The binder covers a small, largely polar surface on a fimbrial-type adhesion domain-containing protein from Serratia. One stretch of the target chain offers an aspartate and an isoleucine on a strand, followed by a loop of alanine, glycine and lysine. A second stretch offers a serine-rich strand that runs into a glycine loop.

Target sequence: MKYIPGLAALACMGALASGTAQAVNVNFTGKLVEQPDCILNAGKDITVNFDNVAVKKIDGVGYKKMEIPYSVSCSGGTPNTGQLKVMLDFVEVSWGDYKPLQSSIPNLGLRITQGAGDTTYTSKTKLNTDENNPTKLYAVPIARPGASLVSGDFTGSATMTAIYE

The binder is a nanobody (VHH) of 119 residues, with this starting sequence: QVQLQESGGGLVQAGGSLRLSCAASGFIARIILMGWYRQAPGKEREFVAAITSNGKTFYADSVKGRFTISRDNAKNTVYLQMNSLKPEDTAVYYCAAYIRMRRTIEKYWGQGTQVTVSS

Predicted complex (target, then binder):
Amino acid sequence: MKYIPGLAALACMGALASGTAQAVNVNFTGKLVEQPDCILNAGKDITVNFDNVAVKKIDGVGYKKMEIPYSVSCSGGTPNTGQLKVMLDFVEVSWGDYKPLQSSIPNLGLRITQGAGDTTYTSKTKLNTDENNPTKLYAVPIARPGASLVSGDFTGSATMTAIYE
Amino acid sequence: QVQLQESGGGLVQAGGSLRLSCAASGFIARIILMGWYRQAPGKEREFVAAITSNGKTFYADSVKGRFTISRDNAKNTVYLQMNSLKPEDTAVYYCAAYIRMRRTIEKYWGQGTQVTVSS
Repeated sequence: MKYIPGLAALACMGALASGTAQAVNVNFTGKLVEQPDCILNAGKDITVNFDNVAVKKIDGVGYKKMEIPYSVSCSGGTPNTGQLKVMLDFVEVSWGDYKPLQSSIPNLGLRITQGAGDTTYTSKTKLNTDENNPTKLYAVPIARPGASLVSGDFTGSATMTAIYE
Repeated sequence: QVQLQESGGGLVQAGGSLRLSCAASGFIARIILMGWYRQAPGKEREFVAAITSNGKTFYADSVKGRFTISRDNAKNTVYLQMNSLKPEDTAVYYCAAYIRMRRTIEKYWGQGTQVTVSS
């Protein structure tokens, strides 16, 4: 058996050096920005007054359909770093297919619609909008099918939130 | 921690002018919106005017053309120039501000300043 200890040690060191590969740098760059802050309706509550609503005329479509007159103002940050949205949050009635806002009168709701096609809006939906051309929102009285309505004053409420994401 | 201090209220004859000031102090990262509300005796507090940090202005219909809101960002101060004052402008005027905190936007109110317009 022919064995040379010093030559074997050099061969082991040479084998370790042969595993070296070419290396390159990876460079990361970017720009950290803040998004705009947005305020709804100049910080003022929005009021929609239906005035007198005739019980027999309630149709959930066109009778006493009222615009929800909101505005959004955005400032600061870097523009065009997201999409402006609005969201209405309200208690939906337990009856009906349109998920109307529950009013103070049990069988009376407010159907919420969006845009020119009057697409039904349901609570907590994030709606794309624009500061210069806000997407229209409407409220229209709607009655529970087959129910009697008690006449009297009615109220309803929702929370509107501006989201920039 | 944030305080709003109004000044410039007082008594003025109808047709006269007043200038209100509101200075914001304390820890303020960024003022988003400053403005004015007013409350007459026995009435609800109502919006008067507001201005954004980039200078966009808003007015109630009842004051449009008579009142002018302006700001000095270096002083964190908003001004309300009230011209052609009427007795129905008599109210306590409150400064309000929406201020960017670390992760939230918070609303602050001043203590109010009395404006009285005599006929």

All structures and binding effects described here are predictions from computer-built interfaces, and none is a measurement. Residues are numbered sequentially along each chain, without an antibody numbering scheme.

In the starting design, the binder's R30 and R100 form salt bridges with target D37, while its I32 and Y98 rest on target I39. The binder's L33, F47 and F58 gather around target A42. Its Y37 makes a hydrogen bond to the backbone of target G43, and its S53 makes one to target S75.

The first candidate carries Y98->L in CDR3, where the tyrosine lies against target I39 and G43. In a word, the predicted effect of Y98->L on binding is "worse". The variant has no reliably modelled position on the target, so its contacts cannot explain the result. Leucine may simply cover less surface than the broad ring does. The starting design stays in place.

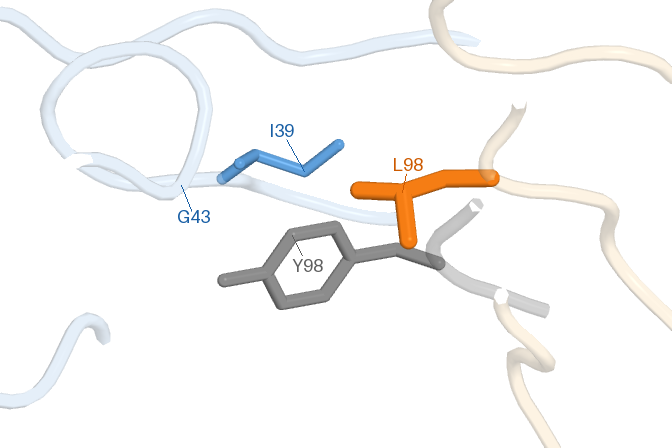
Y98->L beside target I39 and G43, with the old side chain in gray, the new one in orange and the target's residues in blue. Throughout, dashed lines are the polar contacts of just the one model drawn; the text counts only contacts that most of the models share.

The next mutation is T52->N in CDR2, where the threonine only grazes target S73. Against the target, T52->N makes for a far better predicted binder. The asparagine forms a hydrogen bond with S73 and lies against target S75. Nearby, the binder's N54 gains contact with S75 and a hydrogen bond to the backbone of target G76. The longer polar side chain probably reaches the serine strand more easily and helps settle CDR2 along it. This candidate becomes the best design so far, and T52->N is carried forward.

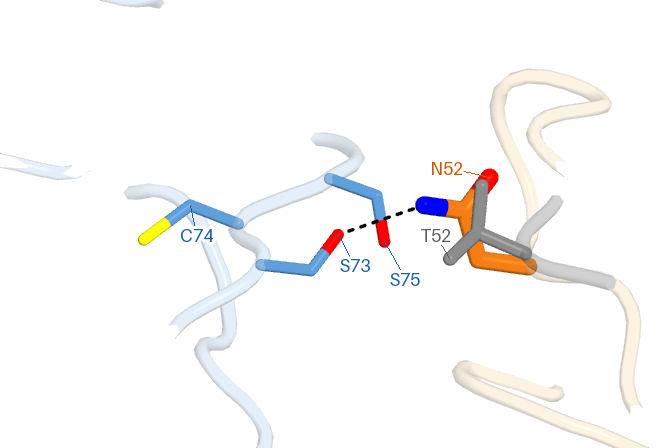
T52->N beside target S73, C74 and S75.

N54->L replaces the CDR2 asparagine that now touches target S75 and bonds to the backbone of G76. With this mutation, the binder is expected to end up binding far worse than the best design so far. Leucine still touches S75, but the hydrogen bond is gone, and the binder's N52 loses its own contact with S75. A side chain of similar size is apparently not enough without a suitably placed polar group.

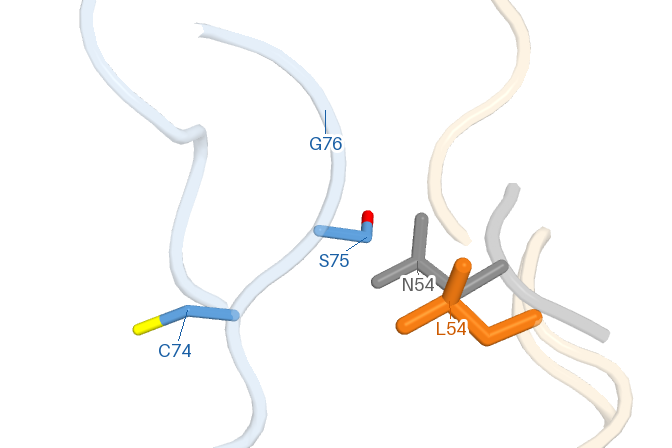
N54->L beside target C74, S75 and G76.

In CDR3, R100->N changes an arginine that forms a salt bridge with target D37. The R100->N mutant shows diminished predicted binding. Asparagine touches D37 and forms a hydrogen bond with it, while the binder's I105 loses contact with that aspartate. The likely reason is that a short, neutral amide only partly replaces the attraction between opposite charges.

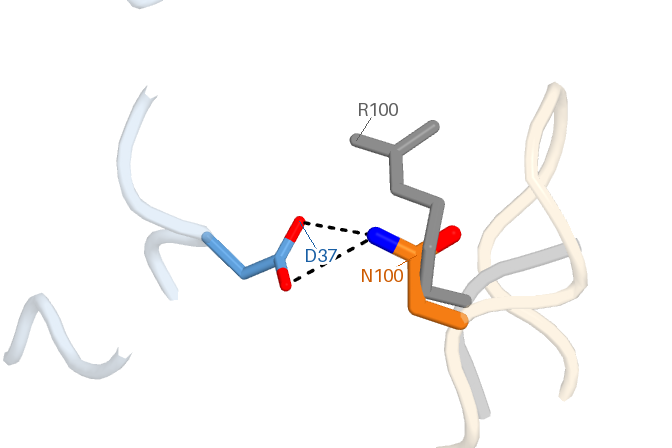
R100->N beside target D37.

F58->N alters the CDR2 phenylalanine that spans target A42 and S73. According to the structural model, F58->N greatly decreases binding to the target. No dependable arrangement of the complex emerges. The original contacts suggest that the ring links the two stretches of the site, which a small polar residue would struggle to do.

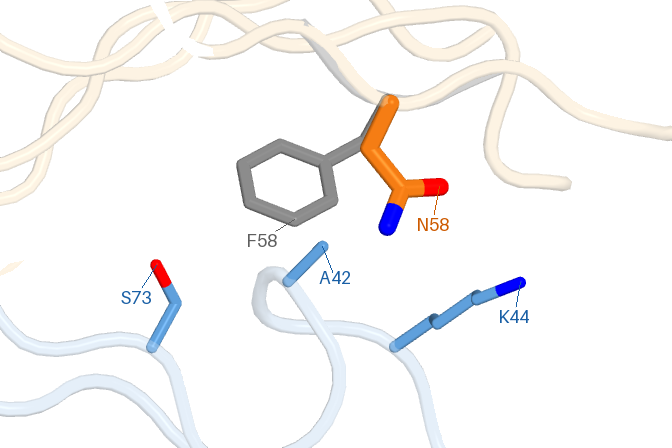
F58->N with target A42, K44 and S73, the variant laid onto the earlier design's pose.

F58->L puts an aliphatic side chain in place of the same ring on target A42 and S73. The F58->L variant is predicted to hold the target less tightly than the best design so far. Leucine touches target S71 instead, and the surrounding contacts shift. The binder's Y37 moves its hydrogen bond from the backbone of target G43 to that of A42. Its N52 and N54 no longer rest on target S75, while its I32 gains contact there and its R30 bonds to the S75 backbone. Hydrophobic character alone seems insufficient to preserve the original fit.

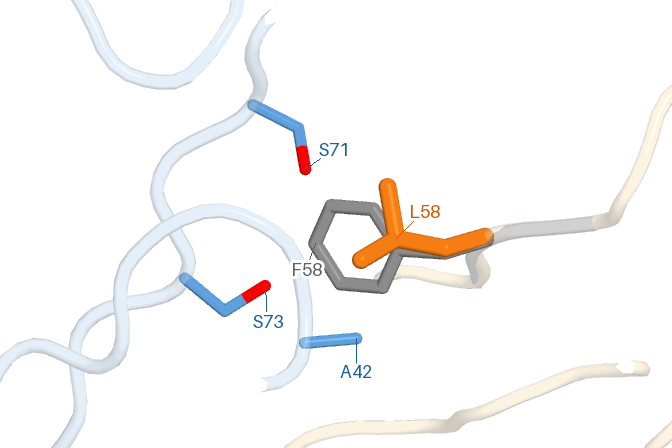
F58->L with target A42, S71 and S73, the old binder laid onto the new pose.

Y98->L is now made in the design that carries N52, where the CDR3 tyrosine still covers target I39 and G43. Summed up briefly, the prediction for Y98->L is "much worse". Leucine keeps I39 but loses G43. Elsewhere, the binder's L33 loses contact with I39, and its Y37 and N54 lose their hydrogen bonds to the target backbone. The tyrosine may therefore help set the orientation of the whole binder, so that replacing it affects contacts in other loops.

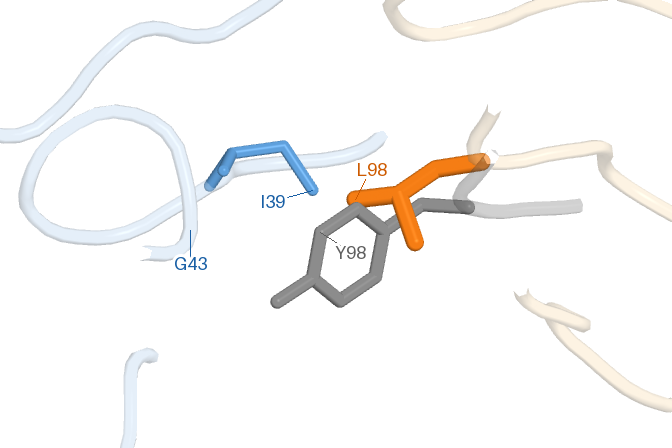
Y98->L beside target I39 and G43.

N54->Q lengthens by one methylene group the CDR2 side chain that touches target S75 and bonds to G76. Against the target, this makes for a much weaker binder in the model. Glutamine stays on S75 but misses the G76 backbone, and the binder's N52 again loses its contact with S75. Leucine and glutamine give the same pattern, which suggests that this position needs both the amide and the shorter reach of asparagine.

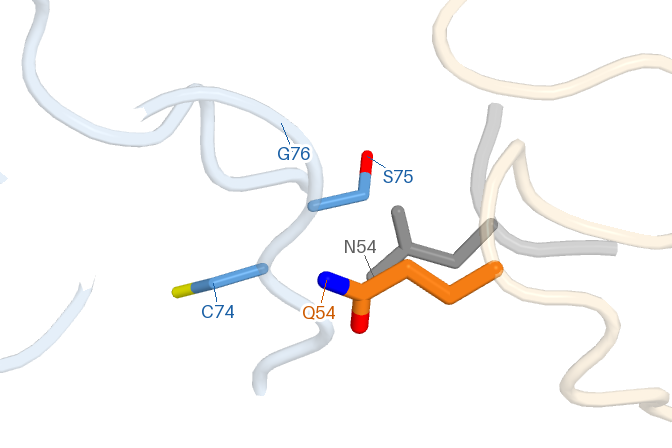
N54->Q beside target C74, S75 and G76.

F58->Y adds a hydroxyl group to the CDR2 ring that rests on target A42 and S73. As for the prediction, the binder ends up binding worse. Tyrosine keeps S73 and forms a hydrogen bond with target E131, but gives up A42. The backbone of the binder's I32 gains a hydrogen bond to target S75, and its Y37 again switches from target G43 to A42. The new bonds do not appear to repay the altered fit, and both leucine and tyrosine point to the value of covering A42 from this position.

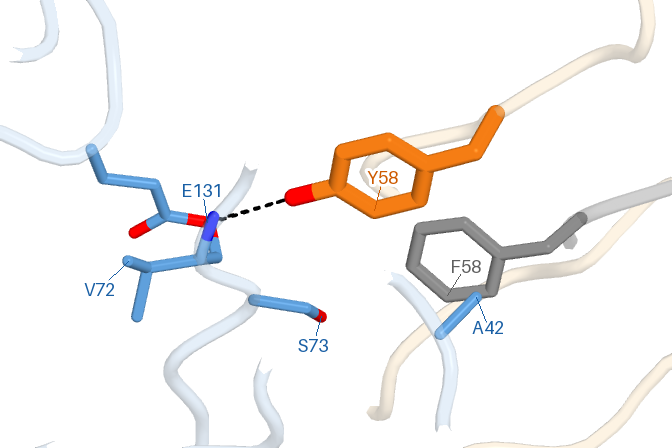
F58->Y beside target A42, V72, S73 and E131.

R100->H exchanges the CDR3 arginine paired with target D37 for histidine. In this mutant, computed binding to the target is sharply diminished. The model cannot place the variant with confidence, so any explanation rests on chemistry. Histidine is shorter than arginine and mostly uncharged at neutral pH, which probably makes it a poor partner for the aspartate.

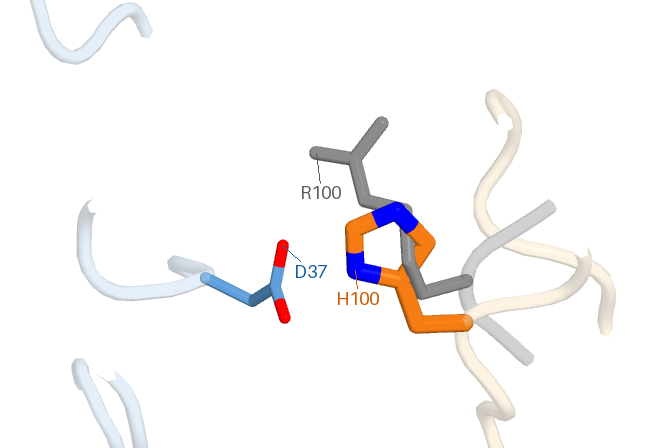
R100->H beside target D37.

R100->Y offers a larger ring in place of the same salt bridge to target D37. According to the structural model, R100->Y strongly decreases binding. Its contacts are likewise too uncertain to describe. Asparagine, histidine and tyrosine can all form hydrogen bonds, so what they lack is most likely arginine's positive charge on a long, flexible arm.

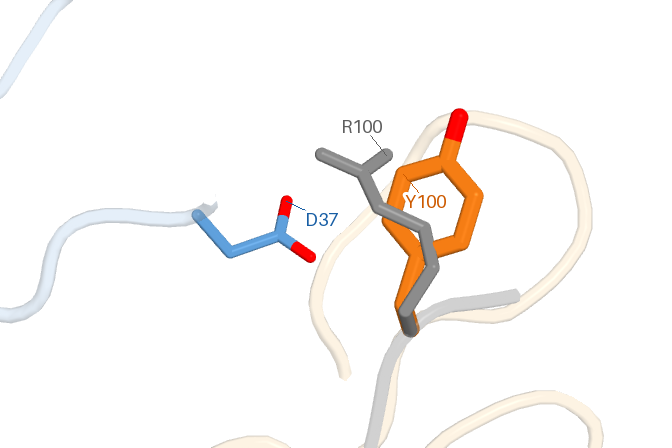
R100->Y with target D37, the variant laid onto the earlier design's pose.

S53->H changes the CDR2 serine that forms a hydrogen bond with target S75. The complex with the S53->H variant is predicted to be far less tight than that of the best design so far. The model settles on no trustworthy binding geometry. One plausible reading is that a ring is too bulky between the binder's N52 and N54, where the loop lies close to the target.

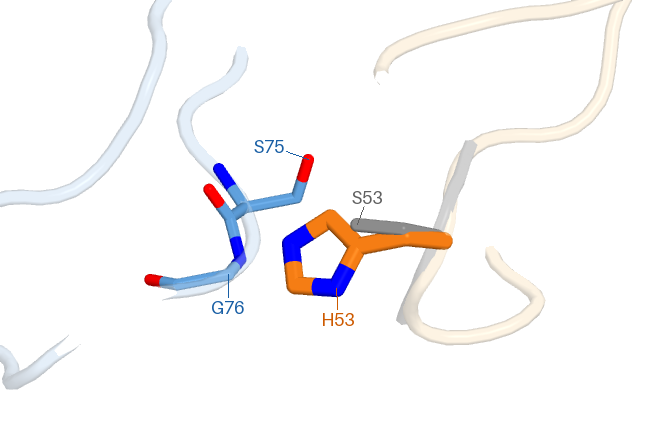
S53->H with target S75 and G76, the variant laid onto the earlier design's pose.

In CDR1, I32->L swaps the isoleucine lying on target D37 and I39 for its isomer. Put shortly, predicted binding with I32->L is "far worse". Leucine touches the same target residues, so the local contacts do not explain the drop. In CDR2, however, N52 loses contact with target S75 and N54 loses its bond to target G76. Moving the branch point of the side chain may shift the binder enough to loosen that loop.

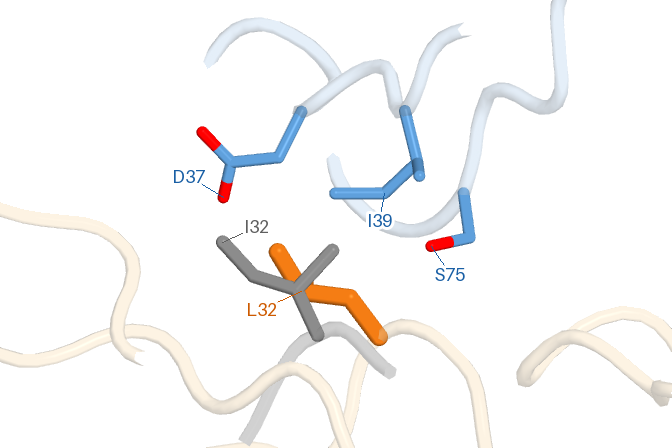
I32->L beside target D37, I39 and S75.

F58->K places a flexible, charged side chain where the CDR2 phenylalanine meets target A42 and S73. Against the target, F58->K is expected to make for a far worse binder. As with asparagine here, no reliable placement is found. These two strongly polar replacements cost more than leucine or tyrosine, consistent with a spot that prefers a substantial nonpolar surface.

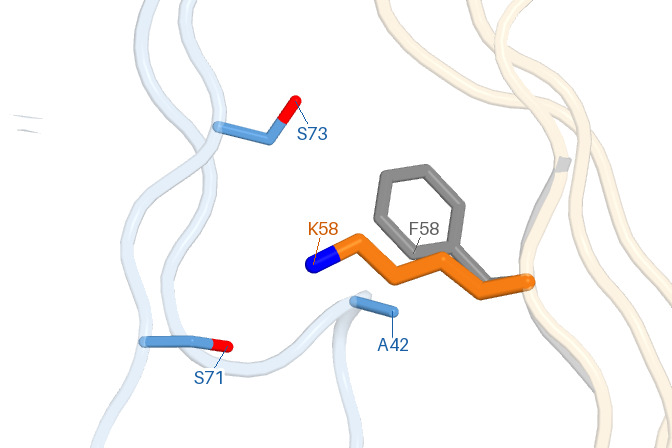
F58->K with target A42, S71 and S73, the variant laid onto the earlier design's pose.

L33->Q introduces an amide at the CDR1 position where leucine touches target I39 and A42. With L33->Q, the binder ends up binding better in the prediction. Glutamine keeps the contact with I39 and forms a hydrogen bond to the backbone of A42. Its methylene groups probably preserve some of leucine's packing while its tip satisfies an exposed backbone group. This candidate, carrying both T52->N and L33->Q, becomes the best design so far.

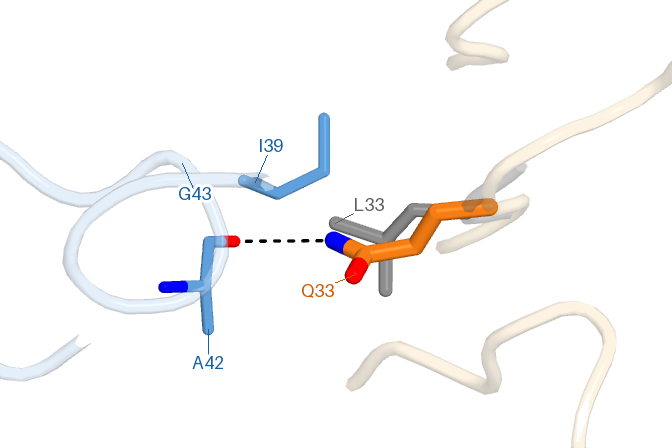
L33->Q beside target I39, A42 and G43.

On that background, I32->K puts a positive charge at the CDR1 position that lies on target D37 and I39. The I32->K mutant shows greatly diminished predicted binding. Lysine touches D37 and forms a salt bridge with it, but leaves I39. The binder's R30 loses its own salt bridge to D37, and its N52 loses contact with target S75. The new charge thus seems only to displace an existing one. Together with the leucine result, this suggests that the shape of isoleucine matters here.

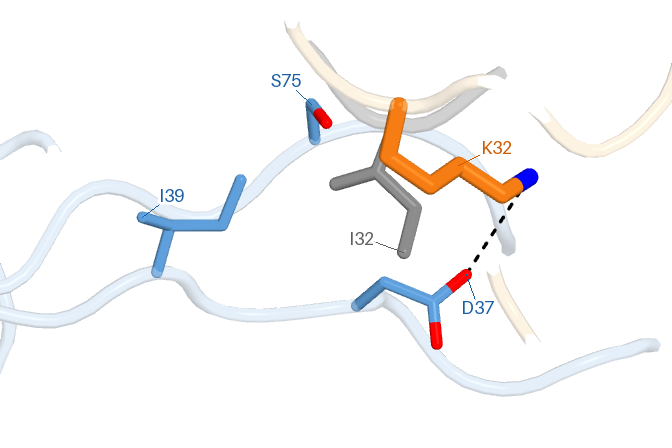
I32->K beside target D37, I39 and S75.

The best design of the series carries L33->Q and T52->N. It is predicted to bind far better than the starting design, although confidence in its modelled interface is only moderate.

Final sequence: QVQLQESGGGLVQAGGSLRLSCAASGFIARIIQMGWYRQAPGKEREFVAAINSNGKTFYADSVKGRFTISRDNAKNTVYLQMNSLKPEDTAVYYCAAYIRMRRTIEKYWGQGTQVTVSS

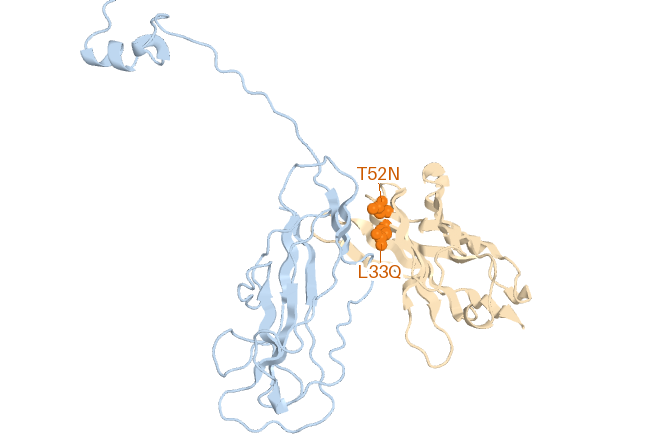
The whole final complex, with the target in pale blue, the binder in pale orange and the side chains from L33->Q and T52->N as orange spheres.

The predictions favor a binder that meets target D37 with positive charge from R30 and R100, with I32 and I105 packed alongside. Around target I39 and the loop from A42 to K44, they favor particular shapes: isoleucine at binder position 32, phenylalanine at 58 and tyrosine at 98. Glutamine at 33 suits the same region by combining packing with a hydrogen bond to the target backbone. The framework residues Y37 and F47 also contact this loop, though they, like R30 and I105, are not varied here.

Along target S73 to G76, the predictions favor short polar side chains in CDR2, namely N52, S53 and N54. In the final model all of them meet S75, and S53 and N54 bond to the G76 backbone, while the earlier bond from N52 to S73 is no longer seen. The changes to avoid in the binder are removing the charge at 100, adding bulk at 53, making 54 longer or nonpolar, and placing lysine at 32 or a strongly polar residue at 58. Even conservative swaps at 32 and 58, and leucine at 98, weaken predicted binding, probably because these residues help hold the rest of the interface in position.